Fitting a minibinder to a DUF4032 domain-containing protein

This site mixes hydrophobic side chains with charged ones, so a binder must cover a greasy surface without stranding charges away from water. The target is a DUF4032 domain-containing protein from unclassified Spirochaetota, possibly a single domain of it, and the binder is a helical minibinder of 83 residues.

Target sequence: MDFFGATMKCFNLKDEIDAVIKEILDYKWLESEKAGHDIGMSRAAREWINSYYDEWFHYNCERFLDENHSKRSHSV

Starting design: QSLYKLSKELFDEMILELEEEEAAEAEEEEERRARARGLSKAEKIVLAFIIIIAFMNAIERNRGVDPEELARQMREIMREYLQ

Computed backbone of the complex, before any changes:
Amino acid sequence: MDFFGATMKCFNLKDEIDAVIKEILDYKWLESEKAGHDIGMSRAAREWINSYYDEWFHYNCERFLDENHSKRSHSV
Amino acid sequence: QSLYKLSKELFDEMILELEEEEAAEAEEEEERRARARGLSKAEKIVLAFIIIIAFMNAIERNRGVDPEELARQMREIMREYLQ
Repeated sequence: MDFFGATMKCFNLKDEIDAVIKEILDYKWLESEKAGHDIGMSRAAREWINSYYDEWFHYNCERFLDENHSKRSHSV
Repeated sequence: QSLYKLSKELFDEMILELEEEEAAEAEEEEERRARARGLSKAEKIVLAFIIIIAFMNAIERNRGVDPEELARQMREIMREYLQ
């Protein structure tokens, strides 16, 4: 980038990871009901990441981009 | 090949092996962990790979994001979720 960077974006990695975990847990729940037994977290994560993660990220990555916002210093 | 692609291939291979081992003993442990808030060993390993994959993906796909800031976030998340 040869010019002024007018806006530096912060990516909220924790919020992305939390959202991915939720997607995997939802997938696990649904697939376990179809299978008639708990398919387990490892299998659910593997299947979801291989099948859906790239497309999911493409549609959702903007949710995790903050516009030049500094991290809050309150709480943990 | 990008590091992101290699990370997903490694993840697939390692987690498949973990599925076989943890399925044999994780059912009772998974129920206990859900009730007690704690994460099972299998869940922590899965989370570690998810964190690495997400970090690599964020770097590869968001050219305008500061990688040093992402690394700081990753350290914080590792401490929070994998301790």

All structures and binding effects here are model predictions, and experiments might show otherwise. Each variant changes binder residues and is compared with the working design, the best so far. Its changes carry forward only if it does better.

1. Were the binder to carry p.Leu16Gln, p.Glu19Ser and p.Asn57Tyr, how would it fare against the starting design? Prediction: Likely far worse. All three positions lose steady contact, including binder Glu19's salt bridge to target Arg46 and binder Asn57's hydrogen bond to target Tyr53. The pose shifts, perhaps for want of these polar anchors.

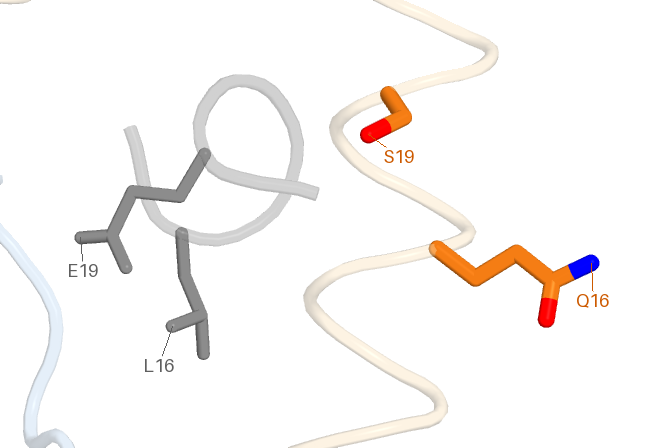
Changes p.Glu19Ser and p.Leu16Gln appear with the old binder overlaid on the new pose, old side chains gray and new orange, while target residues, elsewhere blue, are too distant to draw. Throughout, dashed lines are the polar contacts of just the one model drawn; the text goes by what most predictions agree on, which may be fewer bonds.

2. Is binding enhanced by p.Val46Thr, p.Ile59Ala and p.Arg63Pro? Prediction: Yes, enhanced. Threonine keeps valine's branched shape and its contact with target Ser42, adds a hydrogen bond there and meets target Met41. The other two positions make no steady contact before or after, so binder Thr46 is the likeliest contributor, though it is not tested alone. All three changes enter the working design.

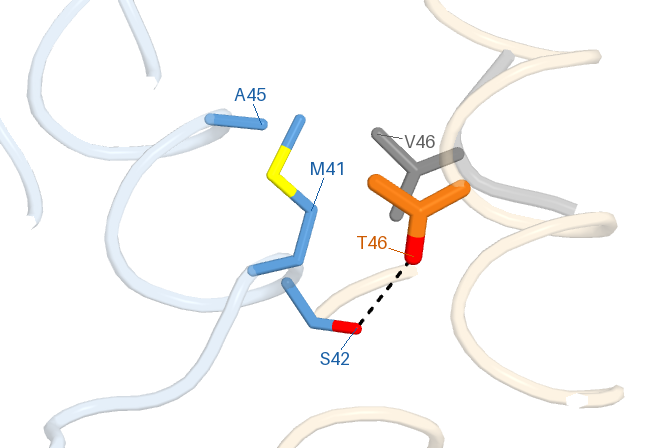
Change p.Val46Thr is shown with target Met41, Ser42 and Ala45.

3. Is the variant with p.Asp12Trp, p.Asn57Val and p.Val65Phe worse at binding than the working design? Prediction: Yes, far worse. Hydrogen bonds from binder Asp12 and Asn57 to target Asn50 and Tyr53 disappear, and the pose moves. Binder Phe65 adds contact with target Phe57, apparently too little compensation.

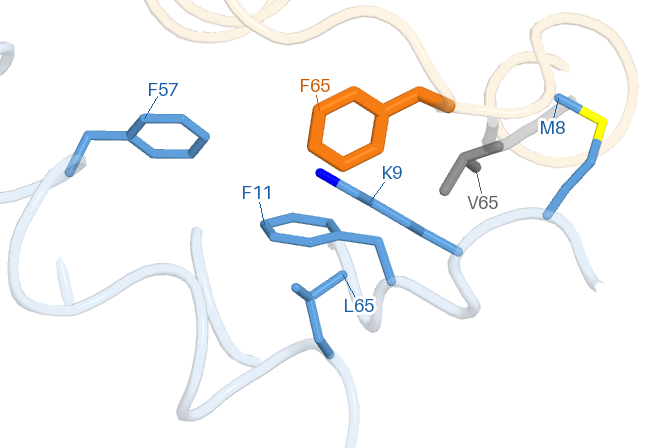
Change p.Val65Phe appears with target Lys9, Phe11 and Phe57.

4. How would a binder carrying p.Ile50Thr, p.Arg61Asp and p.Leu70Met fare? Prediction: Likely worse. In a shifted pose, the smaller, more polar binder Thr50 trades target Ile24 and Ala45 for Ile49. Binder Asp61 lacks arginine's reach to target Phe57, although binder Met70 gains target Leu13.

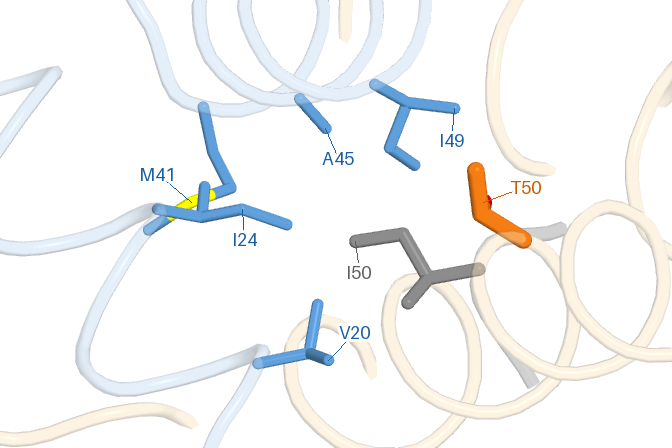
Change p.Ile50Thr is drawn with target Ile24, Ala45 and Ile49.

5. Do p.Ala54Asn, p.Asn62Leu and p.Ile77Thr enhance binding? Prediction: No, it is greatly diminished. Binder Leu62, in a loop, gains target Phe57 and Cys61, but binder positions 54 and 77 both leave target Ile17 as the pose shifts. Polar replacements probably suit this hydrophobic patch poorly.

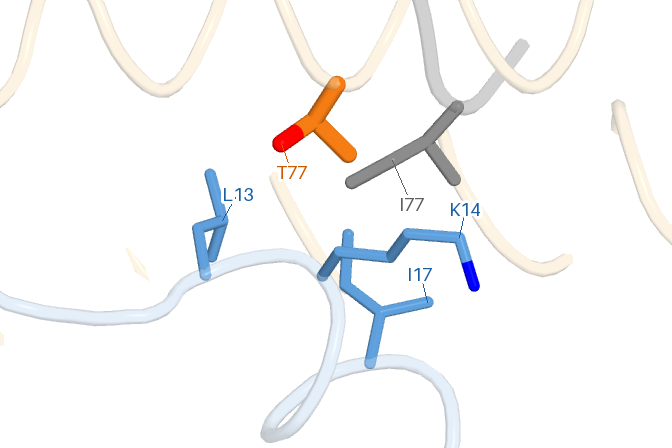
Change p.Ile77Thr appears with target Leu13, Lys14 and Ile17.

6. Is binding worse with p.Leu47Met, p.Phe55Arg and p.Ala58Ser, all in helix 3? Prediction: Yes, much worse. Binder position 55 exchanges packing against target Leu13 for contacts that include a salt bridge to target Glu16. Binder Ser58 leaves target Phe11 to bond with target Asp54, and binder Met47 broadens its contacts. The pose moves, suggesting that new polar pairs do not replace the original nonpolar fit.

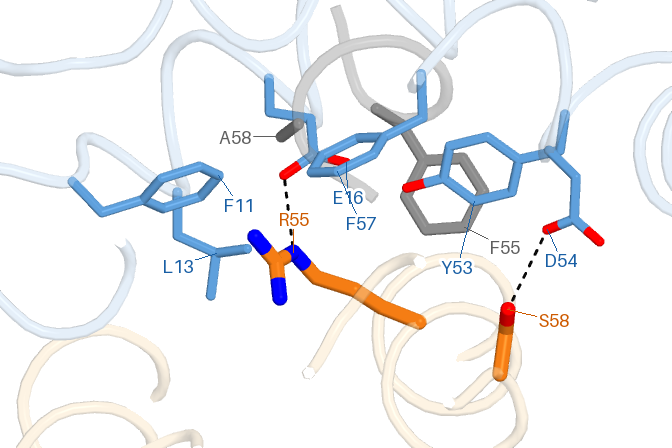
Changes p.Phe55Arg and p.Ala58Ser appear with target Leu13, Glu16 and Asp54, the old binder overlaid on the new pose.

7. Were the binder to carry p.Tyr4Leu, p.Glu19Gln and p.Ala58Ile, how would it compare? Prediction: Likely worse. Binder Leu4 has no hydroxyl for target Asp54, and neutral binder Gln19 gives up the salt bridge to target Arg46. Binder position 58 switches from target Phe11 to Tyr53 and Phe57.

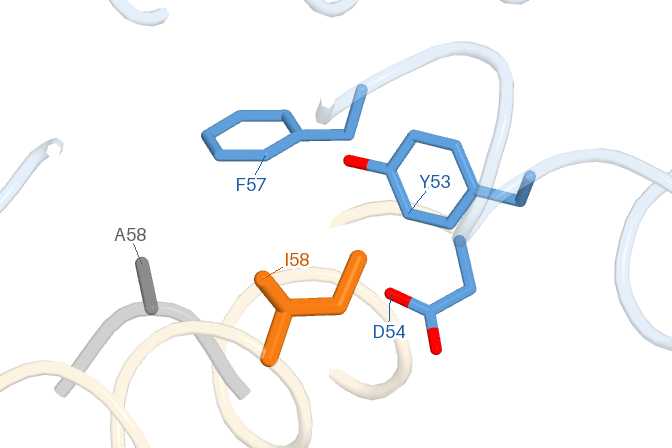
Change p.Ala58Ile appears with target Tyr53, Asp54 and Phe57, the old binder overlaid on the new pose.

8. Is binding enhanced by p.Ile15Glu, p.Glu22Asn and p.Arg61Asp? Prediction: No, sharply diminished. Binder Ile15 lies against target Ser42 and Arg46, binder Glu22 bonds to that serine, and binder Arg61 rests on target Phe57. None of their replacements holds a steady contact, and the binder docks differently.

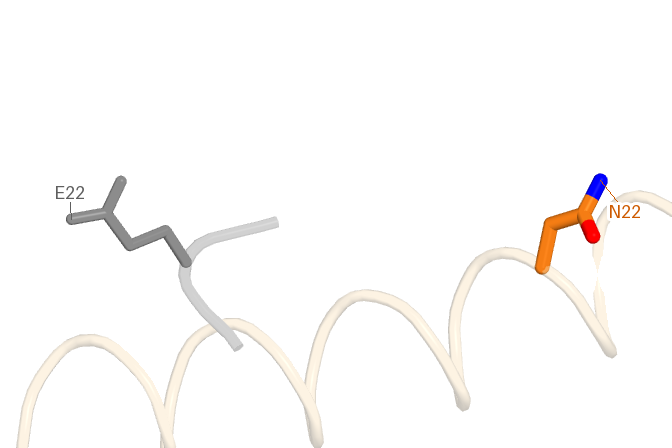
Change p.Glu22Asn appears with the old binder overlaid on the new pose and no target residue close enough to draw.

9. Does the variant with p.Leu3Tyr, p.Met14Thr and p.Asn62Phe bind worse? Prediction: No, it binds better. Where binder Asn62 meets only target Phe11, the phenyl ring also reaches target Phe57, Cys61 and Leu65. Covering this hydrophobic cluster plausibly explains the gain, though the two helix 1 changes, which make no steady contact, could contribute. All three join the working design.

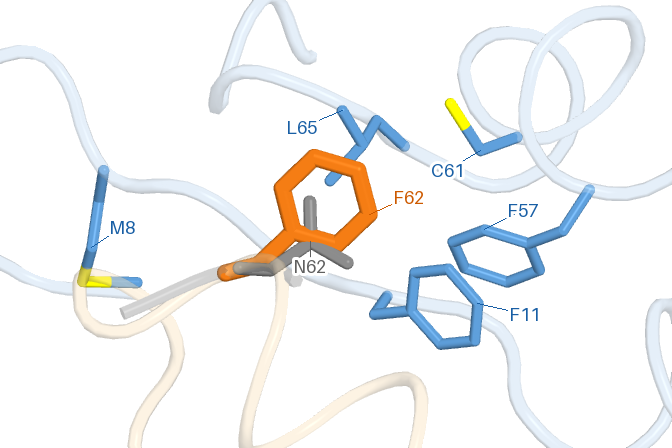
Change p.Asn62Phe is shown with target Phe11, Phe57, Cys61 and Leu65.

10. How would the binder fare with p.Glu22Lys, p.Ala42Ser and p.Tyr81Phe? Prediction: Likely worse. Lacking a hydroxyl, binder Phe81 in helix 4 forfeits hydrogen bonds to target Lys14 and Asp18 and meets target Ile21 instead. Binder Lys22 loses the bond to target Ser42, while binder position 42 stays peripheral.

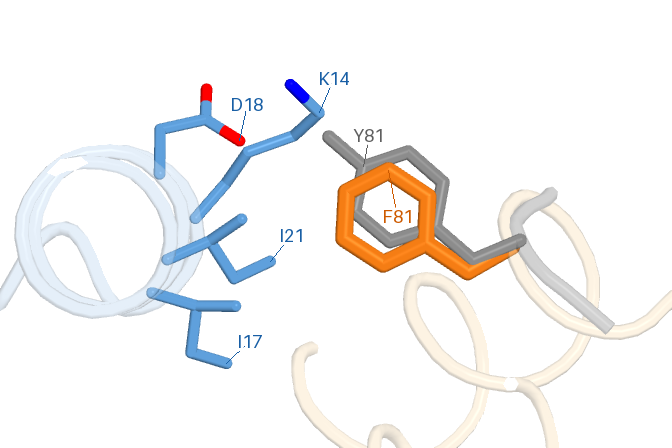
Change p.Tyr81Phe appears with target Lys14, Asp18 and Ile21.

11. Do p.Leu16Phe, p.Ile51Ser and p.Tyr81Phe improve binding? Prediction: No, it is greatly diminished. Binder Phe16 and Ser51 only graze target Arg46 and Ile17, respectively, where their predecessors pack. Binder Phe81 reaches target Ile17 but again lacks tyrosine's hydrogen bonds. Both kinds of loss may matter.

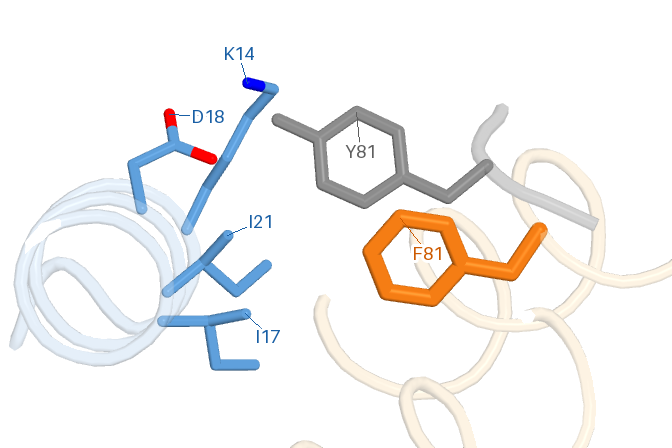
Change p.Tyr81Phe is drawn with target Lys14, Ile17 and Asp18.

12. Is binding worse with p.Glu19Tyr, p.Phe62Trp and p.Tyr81Phe? Prediction: Yes, far worse. Binder Trp62 retains only Leu65 of the target's hydrophobic cluster, perhaps because its ring is too bulky. Binder positions 19 and 81 also disengage from their charged partners.

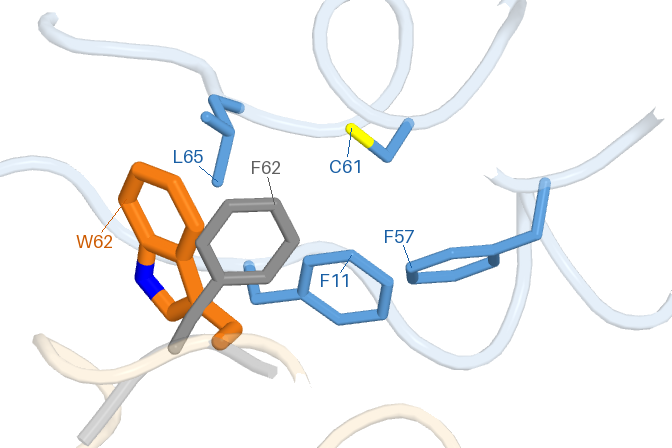
Change p.Phe62Trp appears with target Phe11, Phe57, Cys61 and Leu65.

13. Were the binder to carry p.Ile51Tyr, p.Ile77Glu and p.Glu80Asp, how would it fare? Prediction: Likely far worse. Binder Glu77 keeps target Lys14 but loses Leu13 and Ile17, probably unsuitable neighbours for a carboxylate. Binder Tyr51 still meets target Ile17, and binder position 80 loses only a glancing contact.

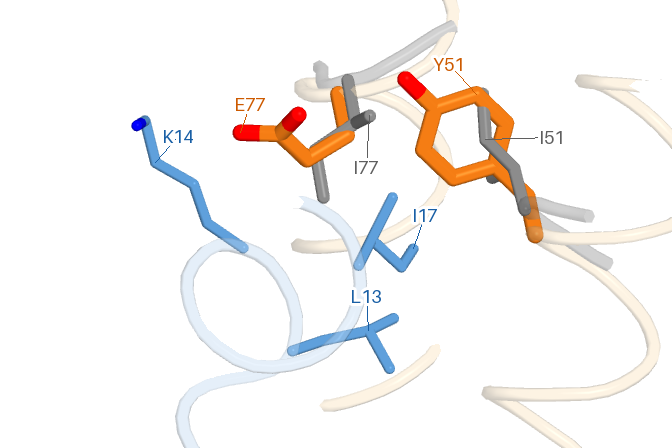
Changes p.Ile77Glu and p.Ile51Tyr appear with target Leu13, Lys14 and Ile17.

14. Is binding enhanced by p.Phe11Tyr, p.Ala58Lys and p.Met74Leu? Prediction: No, much diminished. Binder Phe11 nestles against target Ala45, Arg46 and Ile49, whereas tyrosine finds no steady partner in the shifted pose. Binder Lys58 leaves target Phe11 and pairs with target Asp54, which loses binder Tyr4 and Lys8. Binder position 74 remains marginal.

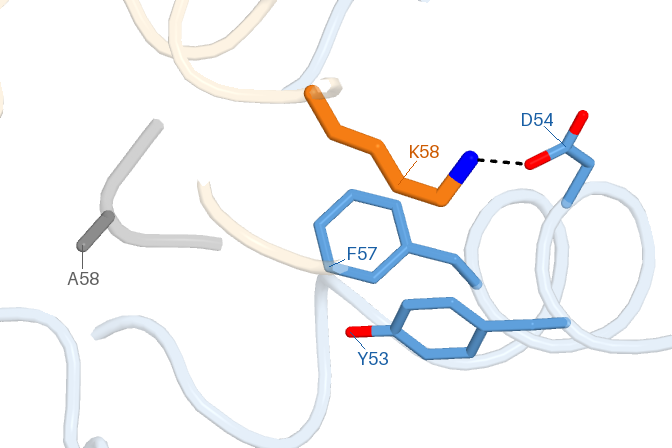
Change p.Ala58Lys appears with target Tyr53, Asp54 and Phe57, the old binder overlaid on the new pose.

15. Does the variant with p.Glu43Asp, p.Ala54Val and p.Ala58Leu bind worse? Prediction: Yes, far worse. Binder Val54 and Leu58 add target Glu16 and Phe57, respectively, yet helix 1 loses its polar links to target Asp54 and Asn50. The extra bulk may prop the interface apart. Binder position 43 still only brushes target Met41.

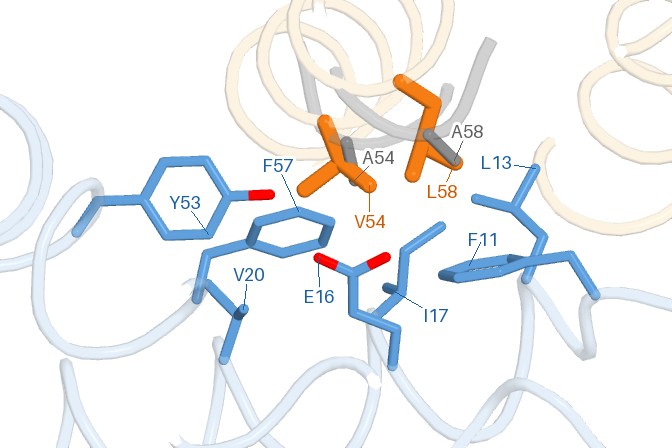
Changes p.Ala54Val and p.Ala58Leu appear with target Phe11, Glu16, Ile17 and Phe57.

16. How would a binder with p.Val65Glu, p.Glu80Asn and p.Tyr81Phe compare? Prediction: Likely much worse. Binder Glu65 trades target Lys9 for Cys10 and bonds to the backbone of target Phe11. Binder position 80 loses a faint contact, and position 81 its hydrogen bonds. These contacts do not fully explain so large a drop.

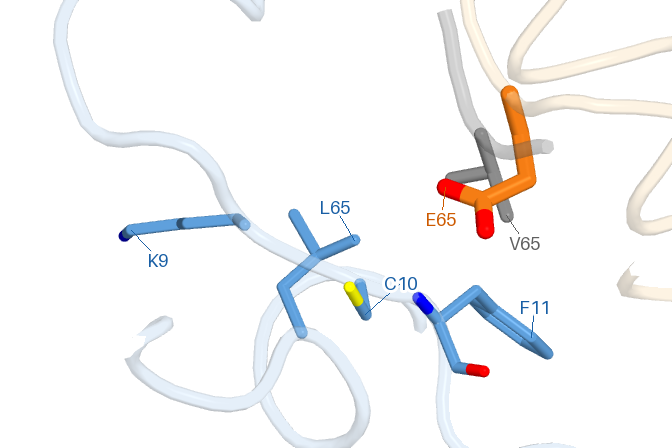
Change p.Val65Glu is shown with target Lys9, Cys10 and Phe11.

17. Do p.Phe11Leu, p.Glu43Asp and p.Phe62Tyr enhance binding? Prediction: No, it is greatly diminished. The pose shifts, and neither binder Leu11 nor Asp43 holds a contact. Binder Tyr62 bonds to target His58 but abandons target Phe11, Cys61 and Leu65. Losing either phenylalanine could be responsible.

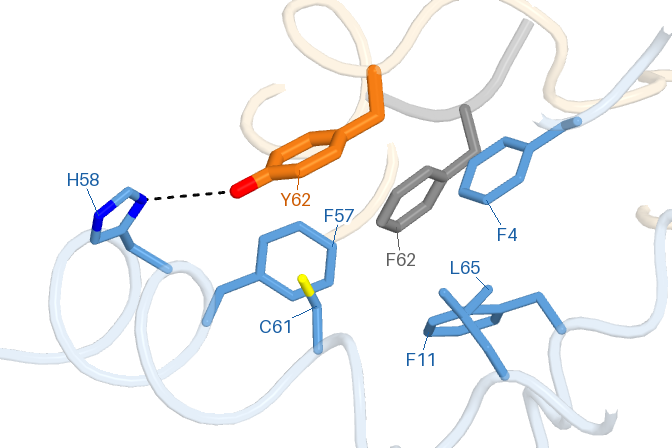
Change p.Phe62Tyr appears with target Phe4, Phe57 and His58.

The best design overall is variant 9, predicted to bind better than the start and modelled with a confident interface. It carries p.Leu3Tyr, p.Met14Thr, p.Val46Thr, p.Ile59Ala, p.Asn62Phe and p.Arg63Pro.

Final design: QSYYKLSKELFDETILELEEEEAAEAEEEEERRARARGLSKAEKITLAFIIIIAFMNAAERFPGVDPEELARQMREIMREYLQ

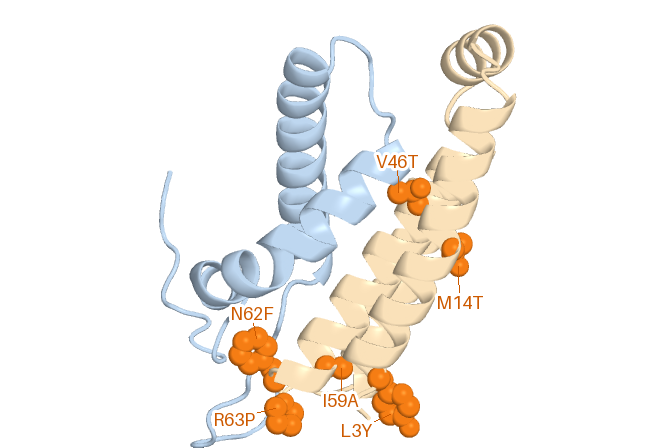
The final complex shows the target in pale blue and the binder in pale orange, with side chains that differ from the start as orange spheres.

What does this target want? Because changes come in groups, lessons about single positions are inferences. The predictions favor a close hydrophobic fit: binder Phe11 against target Ala45, Arg46 and Ile49, binder Ile50 against target Ile24, and binder Ile51, Phe55 and Ile77 over target Leu13 and Ile17. They also favor phenylalanine at binder position 62, covering the cluster around target Phe57, and small alanines at binder positions 54 and 58.

Around this core, the predictions favor matched polar partners. Binder Tyr4 and Lys8 serve target Asp54, binder Asp12 serves target Asn50, and binder Glu19 pairs with target Arg46. Binder Glu22 and Thr46 bond to target Ser42, binder Asn57 to target Tyr53, and binder Tyr81 to target Lys14 and Asp18. The predictions disfavor removing these partners, placing polar groups on the hydrophobic patches, enlarging the two alanines, or replacing binder Phe11 or Phe62, even with another aromatic residue.